Side-chain swaps in a minibinder against a bacterial LysM domain-containing protein

The starting design is a 65-residue minibinder with four helices, three of which lie against the target, a bacterial LysM domain-containing protein.

Target: MKNNKFMLLFSALVLYSCSGTIPNVGNEVAVDETPDKGEEVIKQEVSVETFTIQEPESPPLPVTVFEPYMIKRGDYLIKIADREYGDSSMWREIYEWNKQEIGSDPDKIYPYNFLSLKRDAQQAKNCELEFFEYTVQSGDTAWSLAQKIYNDELAWVVIYMDNADVIKNNNGILQPGSTFQMRKKIDPCS

Starting design: MFKSFKKFFESLDDEGKKQVLQELVEMYDEAKDPDNKEGIKEIIKYMDPDDQQEFLEMYEELKKR

A model of the two together, with the target as the first chain:
């Protein structure tokens, strides 16, 4: 039993949708208000005043957003920073935004995993994920579907993570007859 | 990093874990893209030792065939 000698080494960055793409709520609310509430004894009207600042002028749209970036073959953070921001030194910021997923070694990133990239809102790509339904057939695996549908064996991890709940509900298998959501494009920004 | 894959895997019961490990073993054996083999190695490296052991045993069994 020499299992220890056959050491396998990995961590993963898998489909990681979108947390960077959600602006926090604009605090949209409030307005001009001066309540006139004199109502000490009388009923003049005050009731009305209360409309005031319940909701201050909503803040402008967020200046920045986070968007998912699919890591490509041959990528490393400096290259991504140069390509996506025109500034290779931005690799440090990319690492900080993604440190929890990447871990302690900024060089350990893997293709078809996703990073969150922070962009000015006017530079946002706003790529939309689009799916089609696929009915799992006997003999299908995430690996065979990656080849058959996308001609790309790396896509297996995206297929798995997009359908993780279905796979979990079927005891970890790709159950024939179940419905998978398959991306029309593995990288929606490609 | 396959942290999300790890969370998915850890949410499975023992039977589900066995099924997913079997698929990882077969993909590892058949993968032709070096990036895919390295990615699968990375997934396994951060699993619990018992799951790593089971992967290795399943792989040894596959290689005997």
């Amino acid at each position: 039993m020499k299992n220890n000698k056959f050491m396998l080494l990995f961590s993963a960055l898998v489909l990681y949708s979108c947390s960077g793409t959600i602006p926090n709520v604009g605090n949209e609310v409030a307005v001009d208000e001066t309540p006139d509430k004199g109502e000490e004894v009388i009923k003049q009207e005050v009731s009305v005043e209360t409309f005031t600042i319940q909701e201050p002028e909503s803040p402008p749209l967020p200046v920045t957003v986070f968007e998912p970036y699919m890591i490509k073959r041959g990528d490393y953070l400096i290259k991504i920073a140069d390509r996506e921001y025109g500034d290779s030194s931005m690799w440090r910021e990319i690492y900080e935004w993604n440190k929890q997923e990447i871990g302690s070694d900024p060089d350990k990133i893997y293709p078809y995993n996703f990073l969150s990239l922070k962009r000015d809102a006017q530079q946002a790509k706003n790529c939309e994920l689009e799916f089609f339904e696929y009915t799992v057939q006997s003999g299908d695996t995430a690996w065979s579907l990656a080849q058959k549908i996308y001609n790309d064996e790396l896509a297996w991890v995206v297929i798995y993570m997009d359908n993780a709940d279905v796979i979990k509900n079927n005891n970890g298998i790709l159950q024939p007859g179940s419905t998978f959501q398959m991306r029309k494009k593995i990288d929606p920004c490609s | 990093m396959f942290k999300s894959f790890k969370k998915f895997f850890e949410s499975l019961d023992d039977e589900g874990k066995k099924q997913v490990l079997q698929e990882l073993v077969e993909m590892y054996d058949e993968a032709k893209d070096p990036d895919n083999k390295e990615g699968i190695k990375e997934i396994i490296k951060y699993m619990d030792p018992d799951d790593q052991q089971e992967f290795l045993e399943m792989y040894e069994e596959l290689k005997k065939r």

From helix 1, binder F5 and F8 cover a target patch that includes W156, Y160, M161 and A164. Helix 2 runs past target W143 and G172, the following loop meets target R73 and E153, and helix 3 reaches target Y110. All structures and binding effects here come from computation and await testing by experiment. Each design makes swaps in the reference, the best binder so far, and these carry forward only if it becomes the new reference.

1. Swapping M to W at position 1, F to M at 2, D to K at 33 and L to W at 56 is computed to be strongly unfavorable. Binder D33 forms a salt bridge with target R73, whereas K33 puts a positive charge beside that arginine. Binder W1 settles against target V157 and M161, but M2 lets go of target N113. Repulsion plausibly contributes, though the swaps cannot be separated.

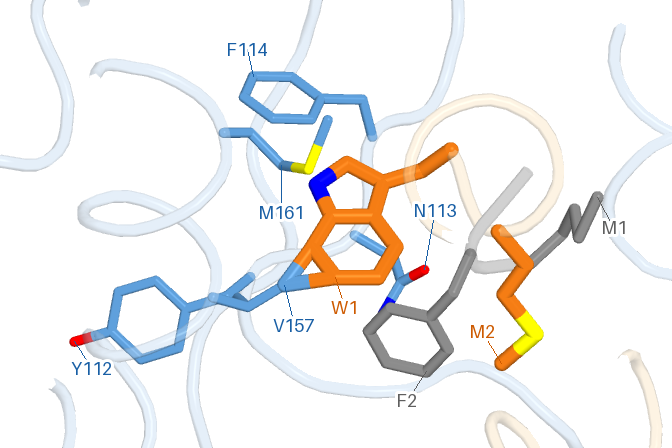
M to W at 1 and F to M at 2, old binder overlaid on the new pose, with old side chains gray, new ones orange and target residues, including N113, V157 and M161, blue. Here and below, any dashes link polar atoms that lie close in one sampled model; some don't hold up in repeat predictions, and the text doesn't count them.

2. D to E at position 35 with E to M at 42 is computed to be unfavorable. In helix 3, E35 gains a salt bridge to target R73, but M42 gives up the glutamate's hydrogen bond to target Y110. The binder also shifts and loses helix 2 contacts, which may outweigh the new bridge.

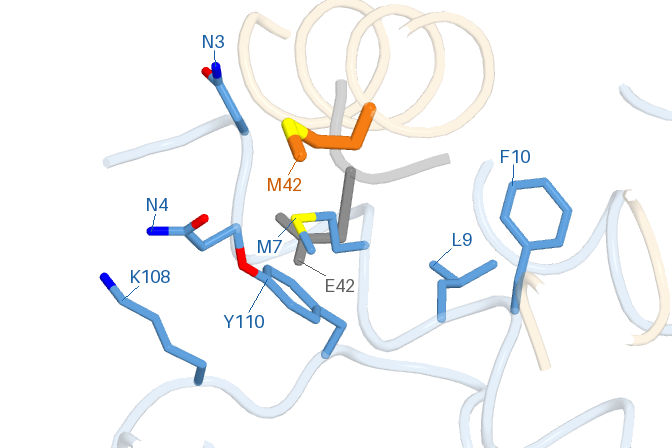
E to M at 42, with target K108 and Y110.

3. The design with F to L at position 2 and L to M at 56 is computed to be unfavorable. Binder F2 rests on target N113, which the smaller leucine only grazes. Position 56 stays out of contact, so the missing ring is the likelier cause.

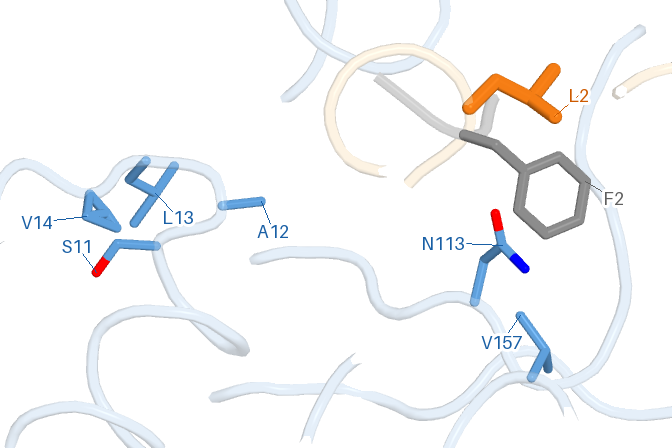
F to L at 2, with target N113 and V157.

4. Changing M to Y at position 1 and S to A at 11 is computed to be unfavorable. Binder Y1 gains hydrogen bonds and covers target F114, V157 and M161, while A11 nearly loses target K168 and binder I40 leaves target W156. With gains as well as losses, the contacts do not clearly explain the result.

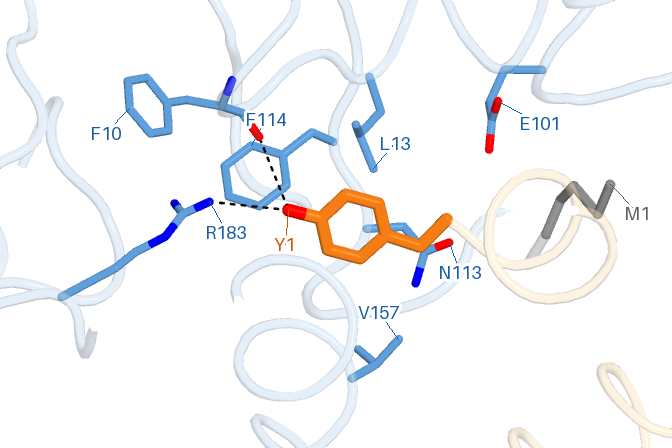
M to Y at 1, old binder overlaid on the new pose, with target E101, N113 and F114.

5. Together, M to D at position 27 and Y to R at 46 are computed to be unfavorable. Binder M27 lies against target W143 and W156; aspartate hydrogen-bonds to the first but loses the second. Binder position 46 trades target F10 for K108 and Y110. A charged group may be a poor substitute for methionine against these rings.

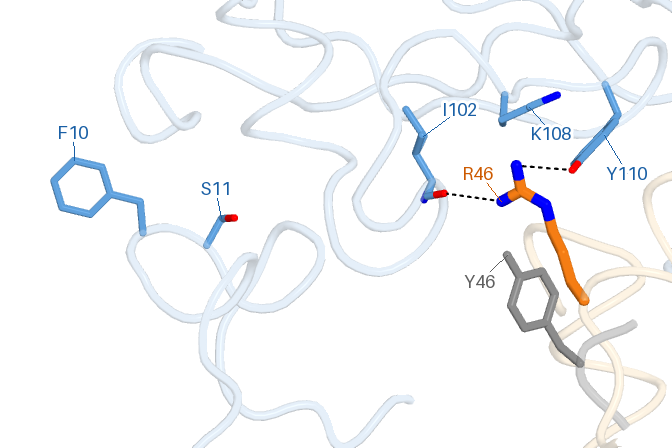
Y to R at 46, with target F10, K108 and Y110.

6. Combining F to T at position 2, D to K at 33, D to T at 35 and K to I at 45 is computed to be unfavorable. Binder position 33 again loses its bridge to target R73, and position 35 leaves target P111. Binder T2 moves to target M161, and I45 touches target Y110 while removing a positive charge near target K108, apparently too little compensation.

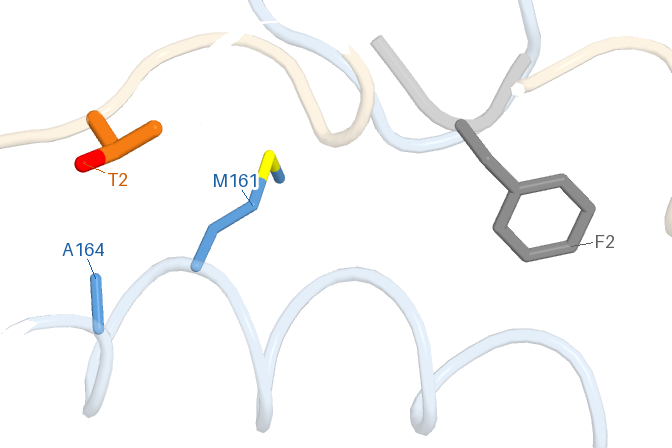
F to T at 2, old binder overlaid on the new pose, with target M161 and A164.

7. With K to I at position 3 and K to R at 41, the result is computed to be unfavorable. Binder K3 donates a hydrogen bond to the backbone of target Q100, which isoleucine's side chain cannot do. That loss probably matters more than position 41, which has no stable contact either way.

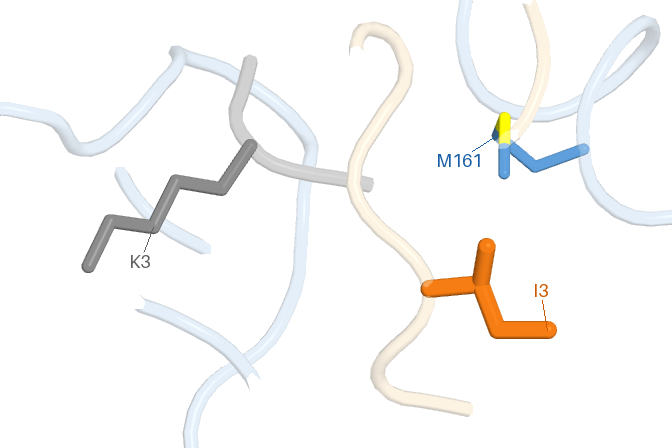
K to I at 3, old binder overlaid on the new pose, with target M161.

8. K to F at position 41 plus L to V at 56 is computed to be unfavorable. Neither position holds onto the target before or after, and although the binder shifts, the contacts offer no explanation.

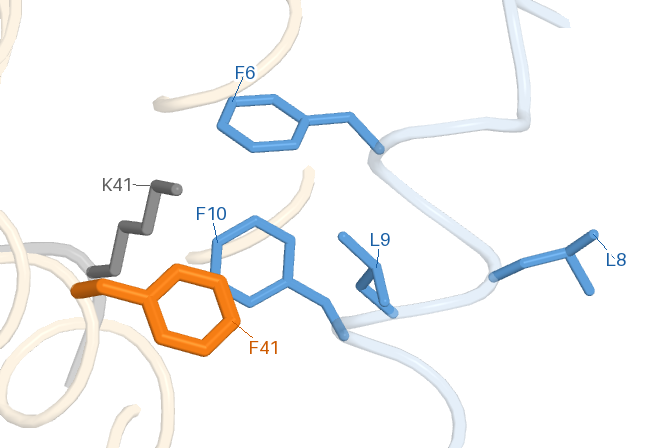
K to F at 41, with target F6, L8, L9 and F10.

9. Swapping F to A at position 5 and G to R at 39 is computed to be strongly unfavorable. The design cannot be placed reliably on the target, so its contacts are unknown. In the reference, F5 sits against target W156, Y160 and M161, a hydrophobic surface that alanine is probably too small to cover. A bulky arginine in helix 3 could also contribute.

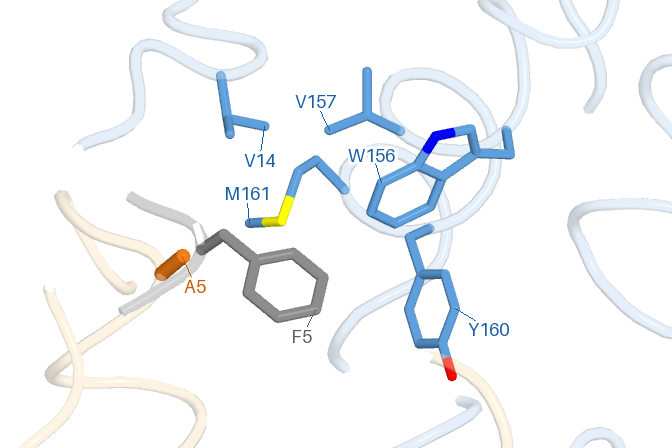
F to A at 5, overlaid on the earlier design's pose, with target W156, Y160 and M161.

10. The pairing of E to Q at position 23 and Q to A at 53 is computed to be favorable. Binder Q23 keeps the hydrogen bond to target Y160 and switches its backbone partner from target A142 to G172. A neutral amide can both donate and accept hydrogen bonds, which may suit this site; position 53 makes no stable contact. This design becomes the reference.

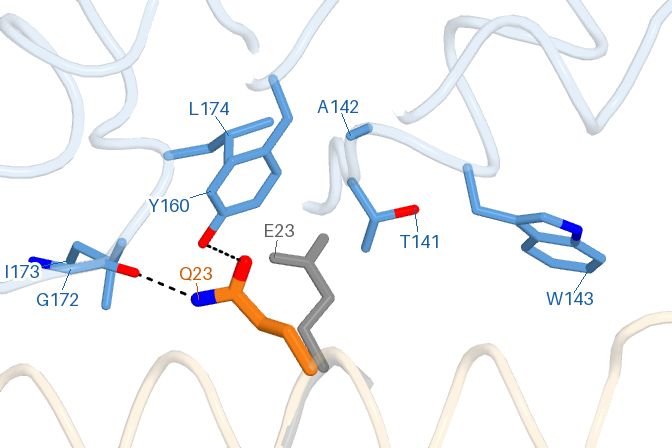
E to Q at 23, with target A142, Y160 and G172.

11. N to E at position 36 with E to D at 38 is computed to be roughly neutral. Binder N36 hydrogen-bonds to target E153 and W156; glutamate keeps the packing but loses those bonds and brings like charges together. The shorter binder D38 only brushes target Y110. New contacts from binder M1, F2 and Q23 may compensate, and the reference stands.

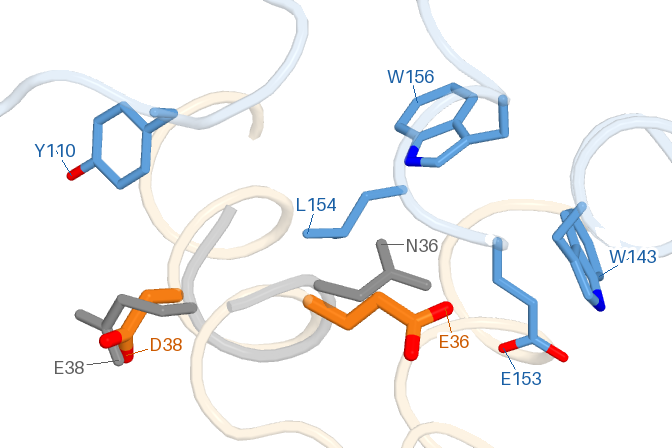
N to E at 36 and E to D at 38, with target Y110, E153 and W156.

12. Changing F to W at position 8 and S to T at 11 is computed to be favorable. Binder W8 retains the packing against target Y160, A164, I167 and K168, reaches M161, and hydrogen-bonds to the A164 backbone, as tryptophan's ring NH allows. Binder T11 adds hydrogen bonds to target K168. Either swap could secure helix 1, and both enter the reference.

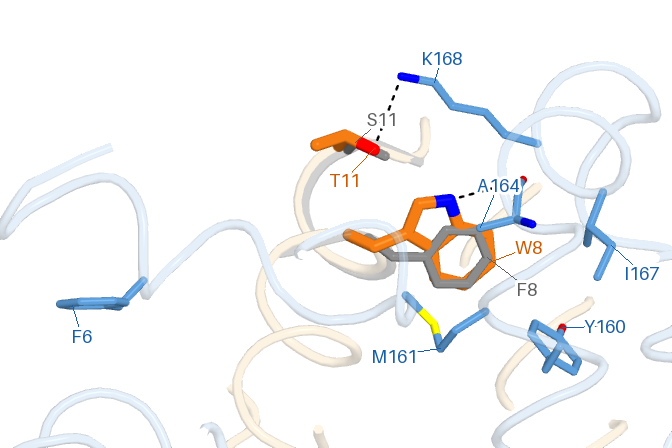
F to W at 8 and S to T at 11, with target Y160, A164 and K168.

13. A design carrying S to L at position 4, K to Y at 7, M to I at 27 and Y to L at 46 is computed to be unfavorable. Binder I27 still touches target W143 and W156, and positions 7 and 46 have little contact to lose. The likeliest cost is the hydrogen bond from binder S4 to target E101, which leucine cannot replace.

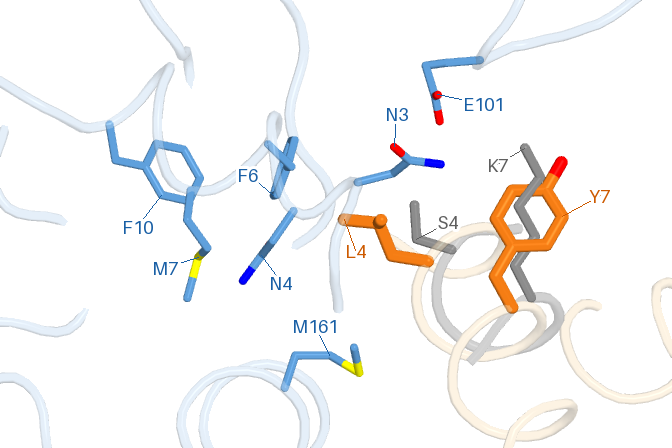
S to L at 4 and K to Y at 7, with target E101 and M161.

14. K to E at position 7 alongside D to Y at 33 is computed to be strongly unfavorable. Binder position 7 remains out of contact, while Y33 loses both the salt bridge to target R73 and the backbone hydrogen bond to target E153. Since tyrosine is neutral, losing the aspartate appears costly even without repulsion.

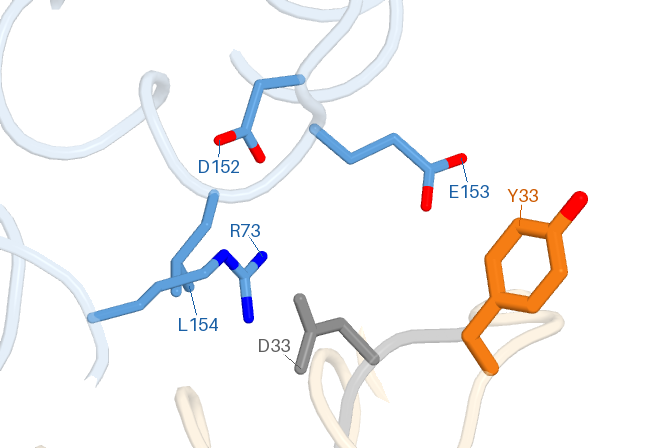
D to Y at 33, with target R73 and E153.

15. Swapping K to R at position 3, K to N at 45, Y to L at 46 and A to K at 53 is computed to be favorable. Binder R3 hydrogen-bonds to the backbone of target E101 and extends the packing to I102 and G103. Binder N45 removes a positive charge near target K108, while L46 and K53 make no lasting contact. Arginine's reach and reduced repulsion are both plausible causes, and all four swaps join the reference.

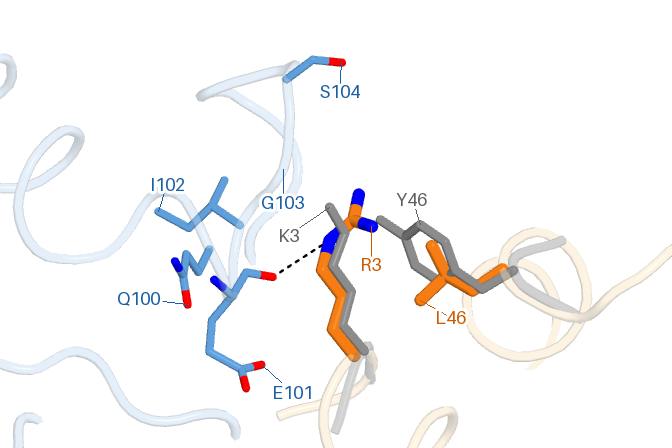
K to R at 3 and Y to L at 46, with target E101, I102 and G103.

16. Taken together, F to T at position 2, E to L at 15, M to R at 27 and E to M at 30 are computed to be unfavorable. Binder F2 now spans target Y110, N113 and V157, all lost with threonine, and M30 releases target W143. Binder R27 trades target W156 for a salt bridge to E153, and binder L15 meets target N171, but these gains seem insufficient.

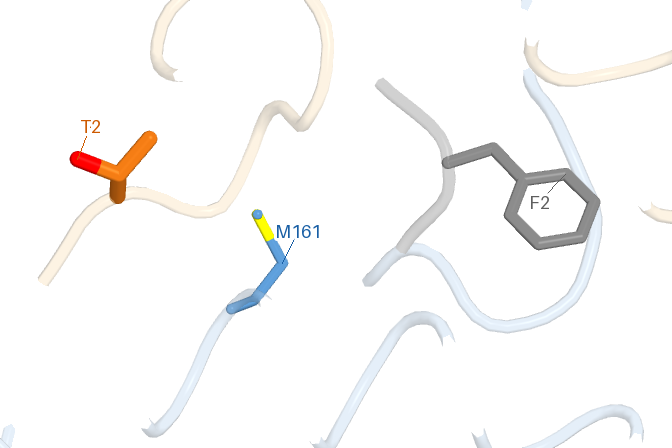
F to T at 2, old binder overlaid on the new pose, with target M161.

17. The combination of G to Y at position 16, Q to M at 19, A to K at 31 and K to R at 32 is computed to be strongly unfavorable. No dependable placement emerges, so the cause is uncertain. In the reference, G16 and Q19 face the target loop around G172, where a tyrosine might not fit, and A31 and K32 border target E153.

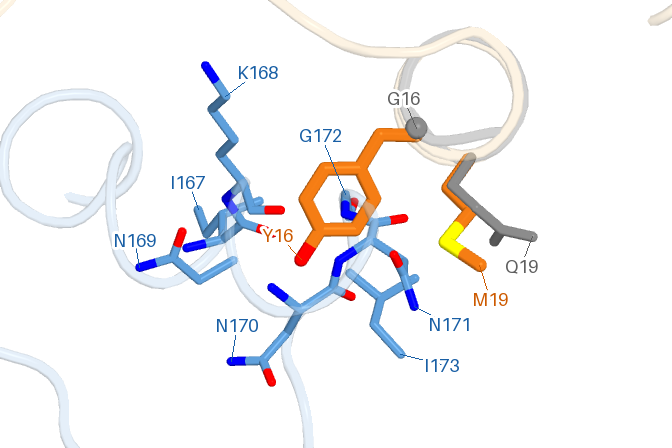
Q to M at 19 and G to Y at 16, overlaid on the earlier design's pose, with target N171, G172 and I173.

The best overall is design 15, which is computed to be strongly favorable relative to the start and has a confidently predicted interface. It carries R3, W8, T11, Q23, N45, L46 and K53.

Final design: MFRSFKKWFETLDDEGKKQVLQQLVEMYDEAKDPDNKEGIKEIINLMDPDDQKEFLEMYEELKKR

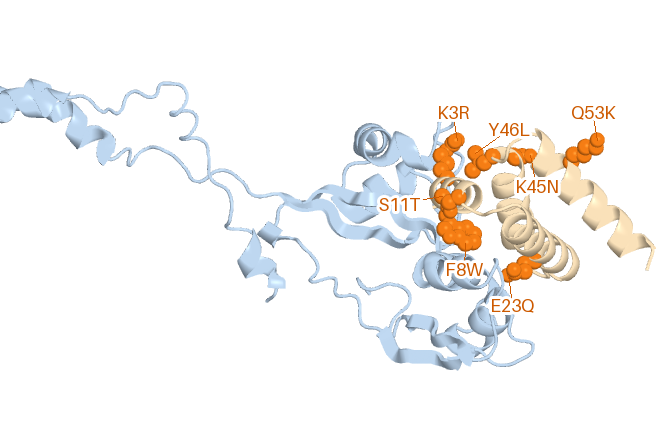
The final complex, with the target pale blue, the binder pale orange and side chains that differ from the start as orange spheres.

The predictions favor an aromatic face on binder helix 1: F2 near target N113, F5 on target W156, Y160 and M161, and W8 beside target A164. Around it they favor hydrogen-bonding side chains, with binder R3 and S4 at target E101, T11 at target K168, and Q23 between target Y160 and G172. They also favor keeping binder M27 against the target's tryptophans and acidic D33 opposite target R73, perhaps with a neutral residue at 45.

They disfavor shrinking the rings at binder positions 2 and 5, putting hydrophobic residues in place of the hydrogen-bonding ones at 3, 4, 30 or 42, adding charge at 27, and removing the acid at 33. Because every design combines swaps, each of these single-position preferences remains an inference.